# Substitutions in a minibinder against AdhR

The surface this binder covered on the HTH-type transcriptional regulator AdhR was helical, with aromatic and aliphatic side chains lying among glutamates, glutamines and arginines. The 68-residue minibinder laid two helices and their connecting loop across it.

Target sequence: MTIKEVSERFDLSADTLRYYERIGLIPRVPRNKSGVRDYDEESCQWVQLIKCMRKAGVQIEALIEYVALYRQGDDTVDARRDILAEQRNRLIERMEDMQAALERLNGKIERYDQGLMRSSSGQ

Starting binder: SEEEEFERLLREFEAFFNSEFDELEKEAKKNGLKGLLPFLAAFRRDFQEVMRELYEEIRERFRRRRSH

Predicted complex (target, then binder):
């Protein structure tokens, strides 16, 4: 697949995909005979992994740091887990913010429904 | 309760994460991507430990409140 095809399939800009390769977050993408990037199955699955992690709310900076520590070996387990714990705490804060926002929206919907019911009861 | 609702949301998030990683592992095995499989396993283990620690912290927090 070309970088344009991968960009469209995974909804990531071509600049973002080149950046991921440059910083080592994904392995170096093979080139064809013309010197153009030709994403193979492995490259696409690394891109899919990053997309899944972003969908789960993990910051790209945290992923970069985690991957770098993972490549250093098993003696980095505590440091890797600290990175994920920080991301977990960030997710919890976002969940609390979303719950508060939903509660405010539900309160507005309830007052609107009560207003409609008051008008109907006036009959 | 707020505690029960919060724990339910965490379990749903954990189930979502596990479902996503199950699919990634299935595709990696199907395509013979031996380099990706060890990474996925390590990431899942680290995630599961972090989540286990969170559940223990939540239980401990409510236990302390009862002691007052």
């Amino acid at each position: 697949m070309t970088i344009k095809e991968v960009s469209e399939r995974f909804d990531l800009s071509a600049d973002t995909l080149r950046y991921y390769e440059r910083i080592g977050l994904i392995p170096r993408v093979p080139r064809n005979k013309s010197g153009v990037r030709d994403y193979d199955e492995e490259s696409c699955q690394w891109v899919q992994l990053i997309k899944c992690m972003r969908k789960a709310g993990v910051q790209i900076e945290a992923l970069i740091e985690y991957v770098a520590l993972y490549r250093q070996g098993d003696d980095t387990v505590d440091a890797r887990r600290d990175i994920l714990a920080e991301q977990r705490n960030r997710l919890i804060e976002r969940m609390e913010d979303m719950q508060a926002a939903l509660e405010r929206l539900n309160g507005k919907i309830e007052r609107y429904d009560q207003g409609l019911m008051r008008s109907s009861s006036g009959q | 309760s707020e505690e029960e609702e919060f724990e339910r949301l965490l379990r749903e998030f954990e189930a979502f994460f596990n479902s996503e990683f199950d699919e990634l592992e299935k595709e990696a095995k199907k395509n013979g991507l031996k380099g990706l499989l060890p990474f996925l396993a390590a990431f899942r283990r680290d995630f599961q430990e972090v989540m286990r620690e969170l559940y223990e912290e939540i239980r401990e927090r409510f236990r302390r409140r009862r002691s007052h």

Nothing was measured: both the structures and the effects on binding came from computational prediction.

At the outset, the binder's first helix ran from target Met95 past Ala56 to Glu41, and its second returned over target Trp46, Tyr66 and Arg88. A script made each mutant from the incumbent, the best design so far. Residues below belong to the binder unless identified as the target's.

## Phe39Leu and Phe43Tyr

With leucine in place of Phe39 and tyrosine in place of Phe43, predicted affinity fell sharply. On the second helix, Phe39 had nestled among target Trp46, Leu49, Tyr66, Val67 and Tyr70, and Phe43 against target Met53, Tyr66 and Leu84. The mutant could not be placed reliably. A smaller side chain might underfill this hydrophobic patch, and a hydroxyl might be costly to bury.

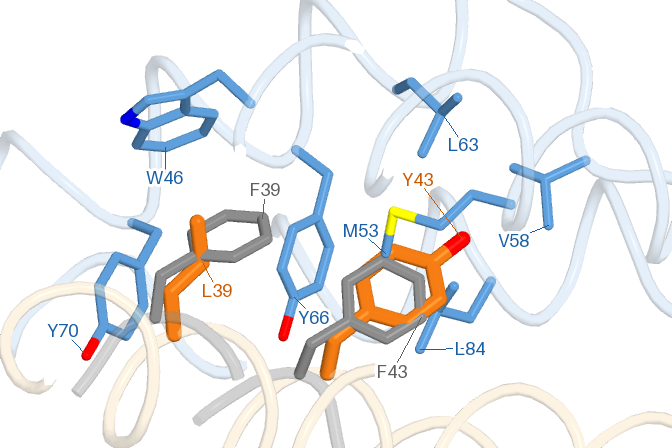
Phe39Leu and Phe43Tyr are shown with old side chains gray, new ones orange, and target residues including Trp46, Met53, Tyr66 and Tyr70 blue. In every panel, a dashed line is a polar contact in that particular model; the discussion ignores those that don't recur across predictions.

## Leu36Arg and Phe47Asp

Arginine in place of Leu36, with aspartate in place of Phe47, was predicted to be strongly deleterious. Leu36 had rested on target Gln45 and Trp46, while Phe47 only grazed target Leu84. No dependable arrangement emerged, perhaps because both substitutions put charges on a largely nonpolar face.

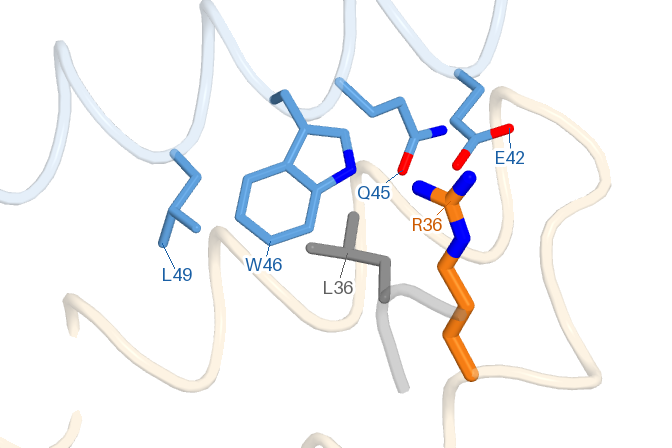
Leu36Arg is overlaid on the incumbent's pose beside target Glu42, Gln45, Trp46 and Leu49.

## Phe6Leu and Leu54Met

Leucine in place of Phe6 and methionine in place of Leu54 made predicted binding much stronger, and this mutant became the incumbent. Leu6 kept the contact with target Ile92 but lost target Met95; Met54 met target Arg88 and Ile92 as the leucine had. Elsewhere, Leu10 reached target Ile92 and Met51 reached target Arg88. The helices may have settled more closely, though neither substitution could be credited alone.

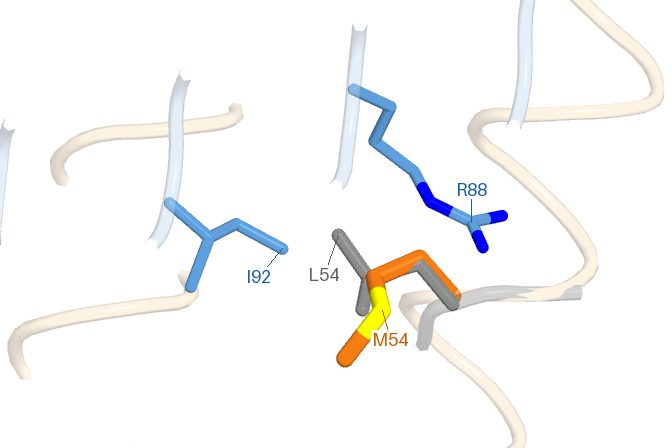
Leu54Met is shown with target Arg88 and Ile92.

## Phe16Gln, Gly35His, Phe39Ala and Leu40Val

A mutant with glutamine in place of Phe16, histidine in place of Gly35, alanine in place of Phe39 and valine in place of Leu40 came out far behind in the prediction. Phe16 had covered target Lys55 and Ala56, and both Phe39 and Leu40 had touched target Leu49. Removing so much nonpolar surface plausibly explained the lack of a convincing complex.

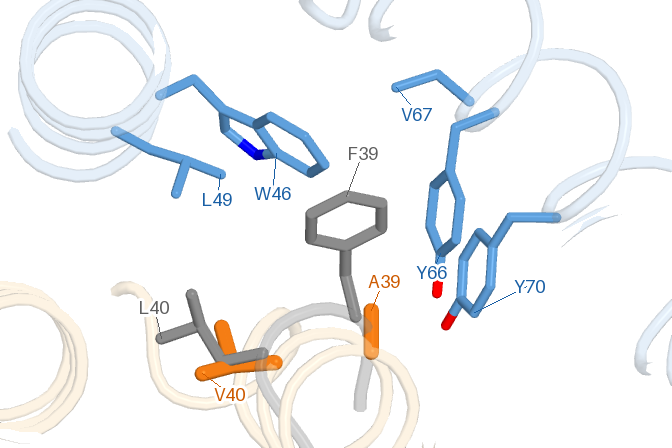
Phe39Ala and Leu40Val are superimposed on the incumbent's pose near target Trp46, Leu49, Tyr66 and Tyr70.

## Phe17Trp, Gly35Val, Phe39Met and Phe43His

Predicted affinity fell steeply with tryptophan in place of Phe17, valine in place of Gly35, methionine in place of Phe39 and histidine in place of Phe43. Phe17 and Phe43 had shared target Met53. The new placement was uncertain, but flexible methionine and polar histidine may have been poor replacements for the second helix's rings.

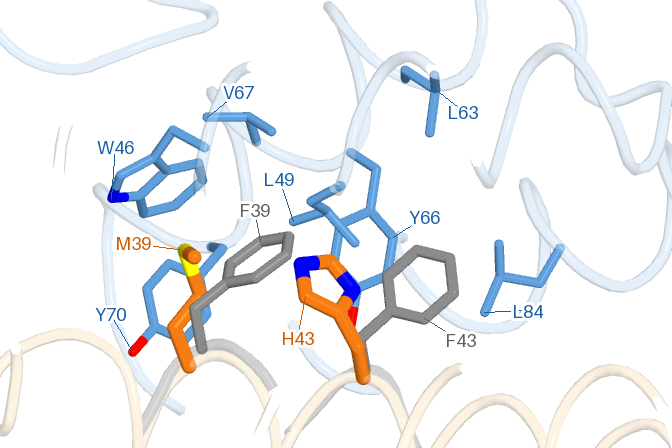
Phe39Met and Phe43His are laid onto the incumbent's pose near target Trp46, Tyr66, Tyr70 and Leu84.

## Gly35Tyr and Met51Gln

Tyrosine in place of Gly35 and glutamine in place of Met51 left predicted binding far weaker. Gly35 had skimmed target Glu42 and Trp46, and Met51 had leaned on target Arg88. Without a trustworthy structure, crowding at the start of the second helix and lost packing farther along both remained possible.

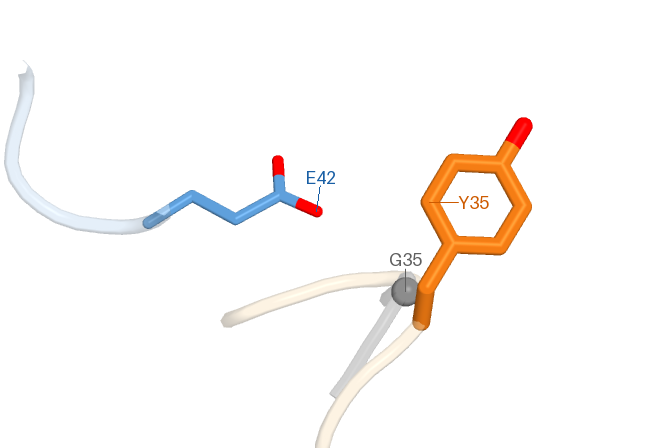
Gly35Tyr appears beside target Glu42.

## Leu6Gly and Phe16Ile

Glycine in place of Leu6, with isoleucine in place of Phe16, came out far behind in the prediction. Position 6 let go of target Ile92, position 16 of target Lys55 and Ala56, and neither found a consistent new partner. Glycine offered no side chain, and isoleucine probably lacked the ring's reach.

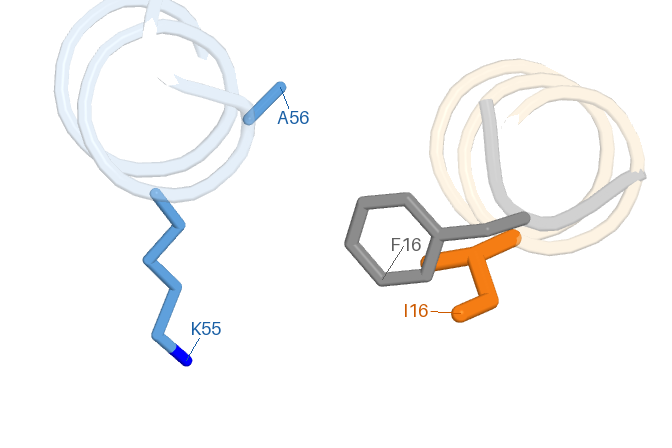
Phe16Ile is drawn with target Lys55 and Ala56.

## Gly35Gln and Phe43Arg

Glutamine in place of Gly35 and arginine in place of Phe43 were together predicted to be severely deleterious. The binding mode was unresolved. In the old pose, arginine would have brought a charge toward target Met53 and Leu84, a likely penalty, although losing the glycine could also have mattered.

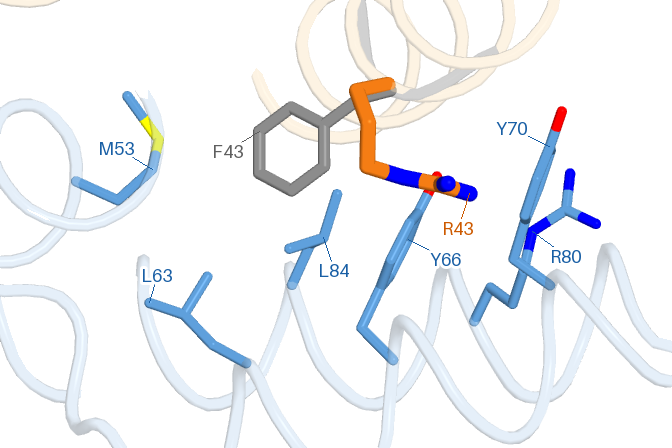
Phe43Arg is overlaid on the incumbent's pose among target residues including Met53, Tyr66, Arg80 and Leu84.

## Phe13Lys and Glu49Arg

With lysine in place of Phe13 and arginine in place of Glu49, predicted affinity fell a long way. Lys13 still touched target Ala56 and Leu91, but brought a charge to those nonpolar partners. Arg49 gained a salt bridge to target Asp78 while sitting close to the like charge of target Arg81, which lost its salt bridge with binder Asp46. Either mismatch could have outweighed the new ion pair.

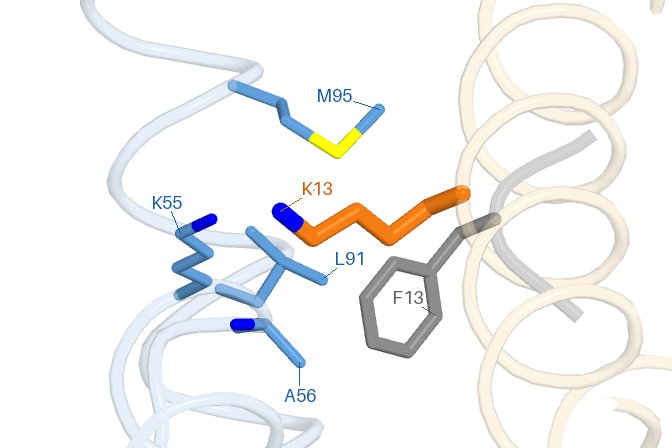
Phe13Lys is shown among target Lys55, Ala56, Leu91 and Met95.

## Phe39Val and Val50Asp

Predicted binding was much weaker with valine in place of Phe39 and aspartate in place of Val50. Val50 had fitted against target Arg81, Leu84, Ala85 and Arg88. The mutant had no well-defined position on the target. Despite the arginines, this niche may have preferred a nonpolar occupant, but losing the ring at 39 might have sufficed.

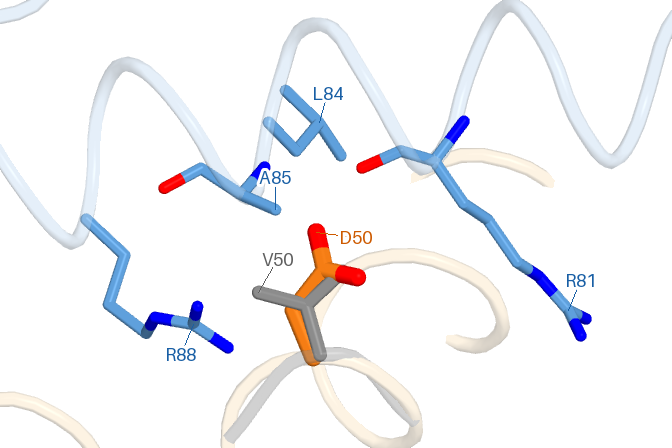
Val50Asp is superimposed on the incumbent's pose beside target Arg81, Leu84, Ala85 and Arg88.

## Leu33Phe and Phe39Leu

Phenylalanine in place of Leu33 and leucine in place of Phe39 put the mutant far behind in the prediction. From the loop, Leu33 had contacted target Glu41, Glu42 and Gln45. The new contacts could not be assigned with confidence, as in every earlier mutant that took Phe39 away from the target's aromatic patch.

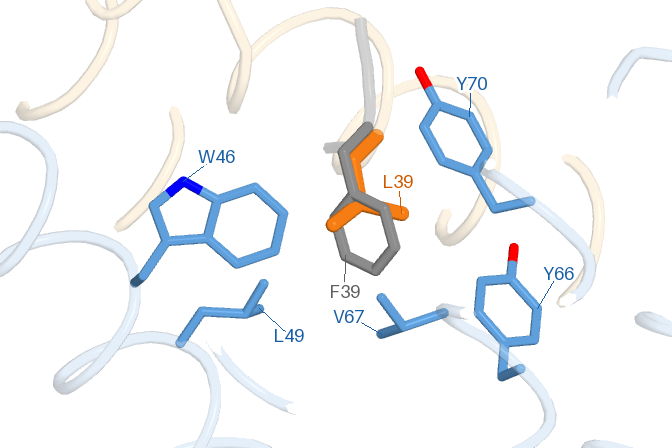
Phe39Leu appears with target Trp46, Leu49, Tyr66, Val67 and Tyr70.

## Leu33Phe and Met54Gly

With phenylalanine in place of Leu33 and glycine in place of Met54, predicted affinity rose, and both were carried forward. Phe33 kept the leucine's partners, whereas Gly54 only brushed target Arg88 and Ile92. The first helix exchanged contacts: Leu6 and Leu10 left target Ile92, while Glu2 and Glu5 engaged target Gln99. Less bulk at 54 may have allowed this adjustment. The tolerance of Phe33 also pointed to Leu39 as the previous mutant's problem.

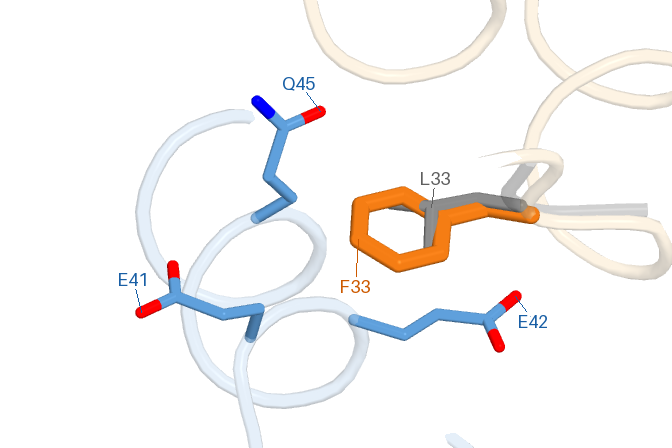
Leu33Phe is drawn beside target Glu41, Glu42 and Gln45.

## Leu6Thr, Phe33Tyr, Phe39Thr and Glu49Asp

The combination of threonine in place of Leu6, tyrosine in place of Phe33, threonine in place of Phe39 and aspartate in place of Glu49 was predicted to be highly deleterious. In the incumbent, Leu6 lay against target Met95, Glu96 and Gln99, and Glu49 against target Arg81. No reliable complex resulted; a small polar residue at 39 was the leading suspect.

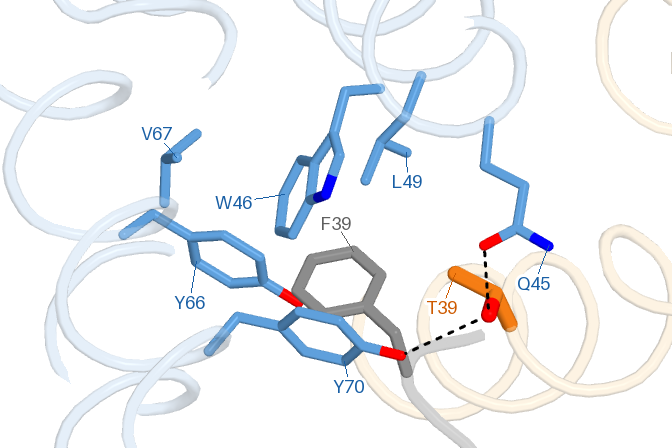
Phe39Thr is shown with target residues including Trp46, Leu49, Tyr66 and Tyr70.

## Pro38Phe and Gly54Asp

Phenylalanine in place of Pro38 and aspartate in place of Gly54 gave weaker predicted binding. Like the proline, Phe38 hardly reached target Tyr70, and Asp54 had no lasting partner. Some packing was gained elsewhere, but Glu2 and Glu5 lost target Gln99 and Leu9 lost target Met95, suggesting a looser hold at the start of the first helix.

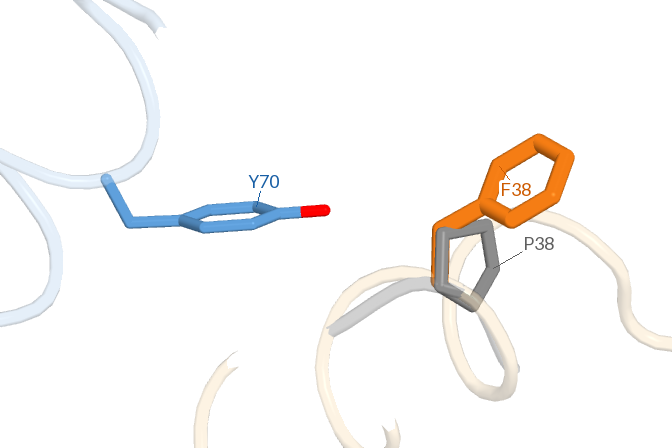
Pro38Phe appears next to target Tyr70.

## Leu9Asn and Phe13Trp

Asparagine in place of Leu9, with tryptophan in place of Phe13, was predicted to be about neutral, so the incumbent stayed. Asn9 retained target Met95. Trp13 kept target Leu91 and exchanged packing against target Ala56 for a hydrogen bond to its backbone. That bond may have been offset by losses elsewhere, including Arg61's contact with target Ile92.

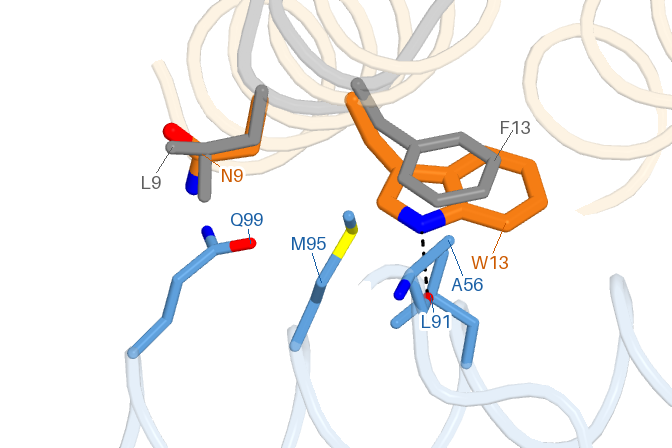
Phe13Trp and Leu9Asn are shown with target Ala56, Leu91, Met95 and Gln99.

## Glu27Arg and Gly54Phe

Predicted affinity fell sharply with arginine in place of Glu27 and phenylalanine in place of Gly54. Arg27 still met target Gln45, and Phe54 restored packing against target Arg88 and Ile92. However, Leu6 lost target Glu96 and Gln99, and Glu2 lost its hydrogen bond to the latter. The rigid ring may have propped the neighboring helix away.

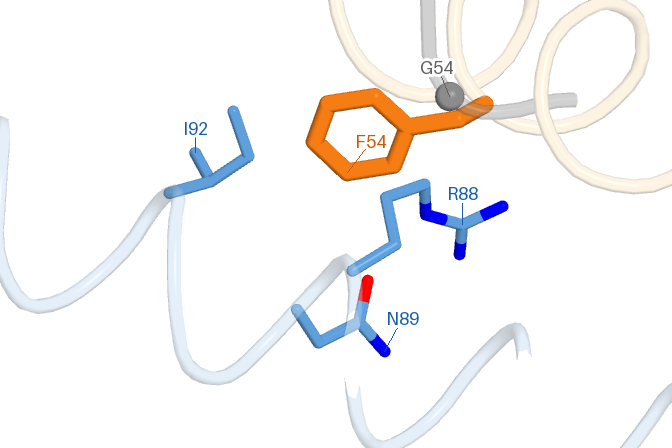
Gly54Phe is drawn with target Arg88, Asn89 and Ile92.

## Phe13Tyr, Phe16Trp, Phe21Leu and Glu53Lys

A mutant with tyrosine in place of Phe13, tryptophan in place of Phe16, leucine in place of Phe21 and lysine in place of Glu53 came out ahead in the prediction and became the incumbent. Tyr13 hydrogen-bonded to the backbone of target Ala56 while preserving the old ring's packing. Trp16 covered target Lys55 and Ala56, where Phe16 had by then made only glancing contact. These gains presumably outweighed Leu21's diminished contact with target Leu49 and the lost salt bridge from position 53 to target Arg88, though no substitution was isolated.

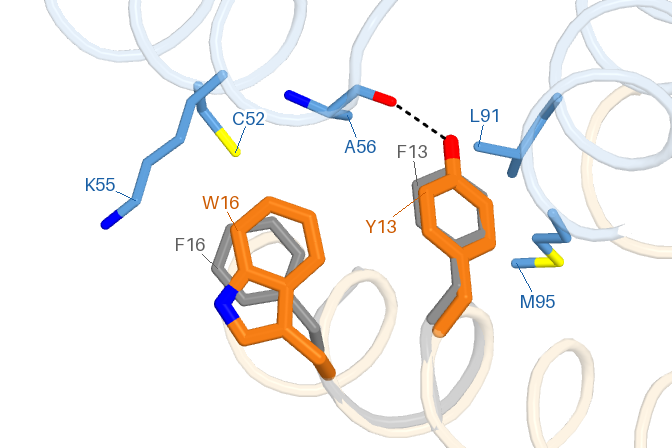
Phe13Tyr and Phe16Trp appear with target Cys52, Lys55, Ala56, Leu91 and Met95.

## Leu24Ala, Phe33Met, Pro38Ala and Lys53Glu

Alanine in place of Leu24, methionine in place of Phe33, alanine in place of Pro38 and glutamate in place of Lys53 left predicted binding essentially unchanged, and were not kept. Ala24 gave up target Gln45, Gln48, Leu49 and Cys52, Met33 maintained the ring's contacts, and positions 38 and 53 stayed peripheral. The contacts did not explain why so much lost packing was tolerated.

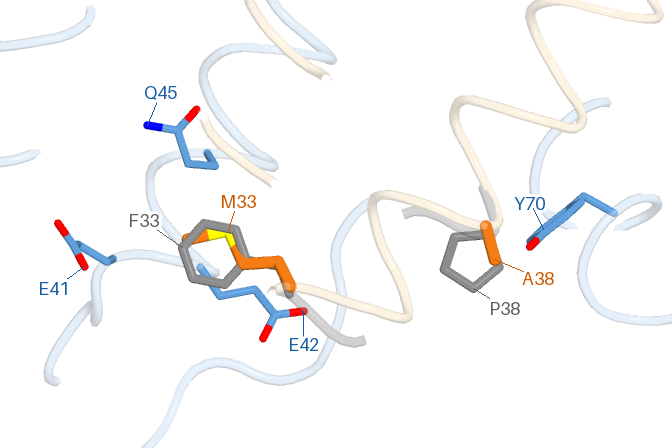
Phe33Met and Pro38Ala are shown with target Glu41, Glu42, Gln45 and Tyr70.

## The final design and what the predictions favored

The best design came from the Phe13Tyr, Phe16Trp, Phe21Leu and Glu53Lys mutant, which also inherited Leu6, Phe33 and Gly54. Its interface was modelled with confidence, and its predicted binding was far stronger than the starting binder's.

Final binder: SEEEELERLLREYEAWFNSELDELEKEAKKNGFKGLLPFLAAFRRDFQEVMRKGYEEIRERFRRRRSH

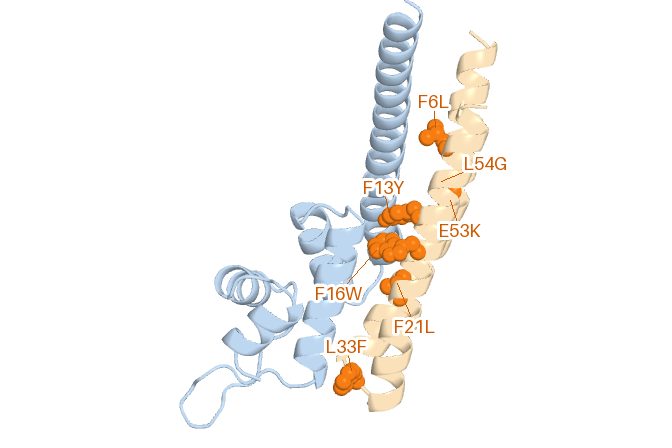
The final complex is shown with the target pale blue, the binder pale orange, and side chains that differ from the start as orange spheres.

The predictions favored phenylalanines at 39 and 43 over the hydrophobic patch around target Trp46, Met53 and Tyr66. Every mutant that replaced either came out far behind, although each carried other substitutions. Beside them, the favored designs kept a compact, nonpolar Val50 and an acidic Asp46 paired with target Arg80 and Arg81, with Glu49 nearby.

On the first helix, the predictions favored leucine at 6 and aromatic residues at 13 and 16 around target Ala56, with tyrosine at 13 supplying both packing and a hydrogen bond. Loop position 33 accepted several hydrophobic side chains. Position 54 fared well in mutants with methionine or glycine and poorly in those with aspartate or phenylalanine, so more local contact was no guarantee of stronger predicted binding. As far as combined substitutions could show, the things to avoid were charges on the nonpolar face, a positive residue at 49 beside target Arg81, and added bulk at Gly35.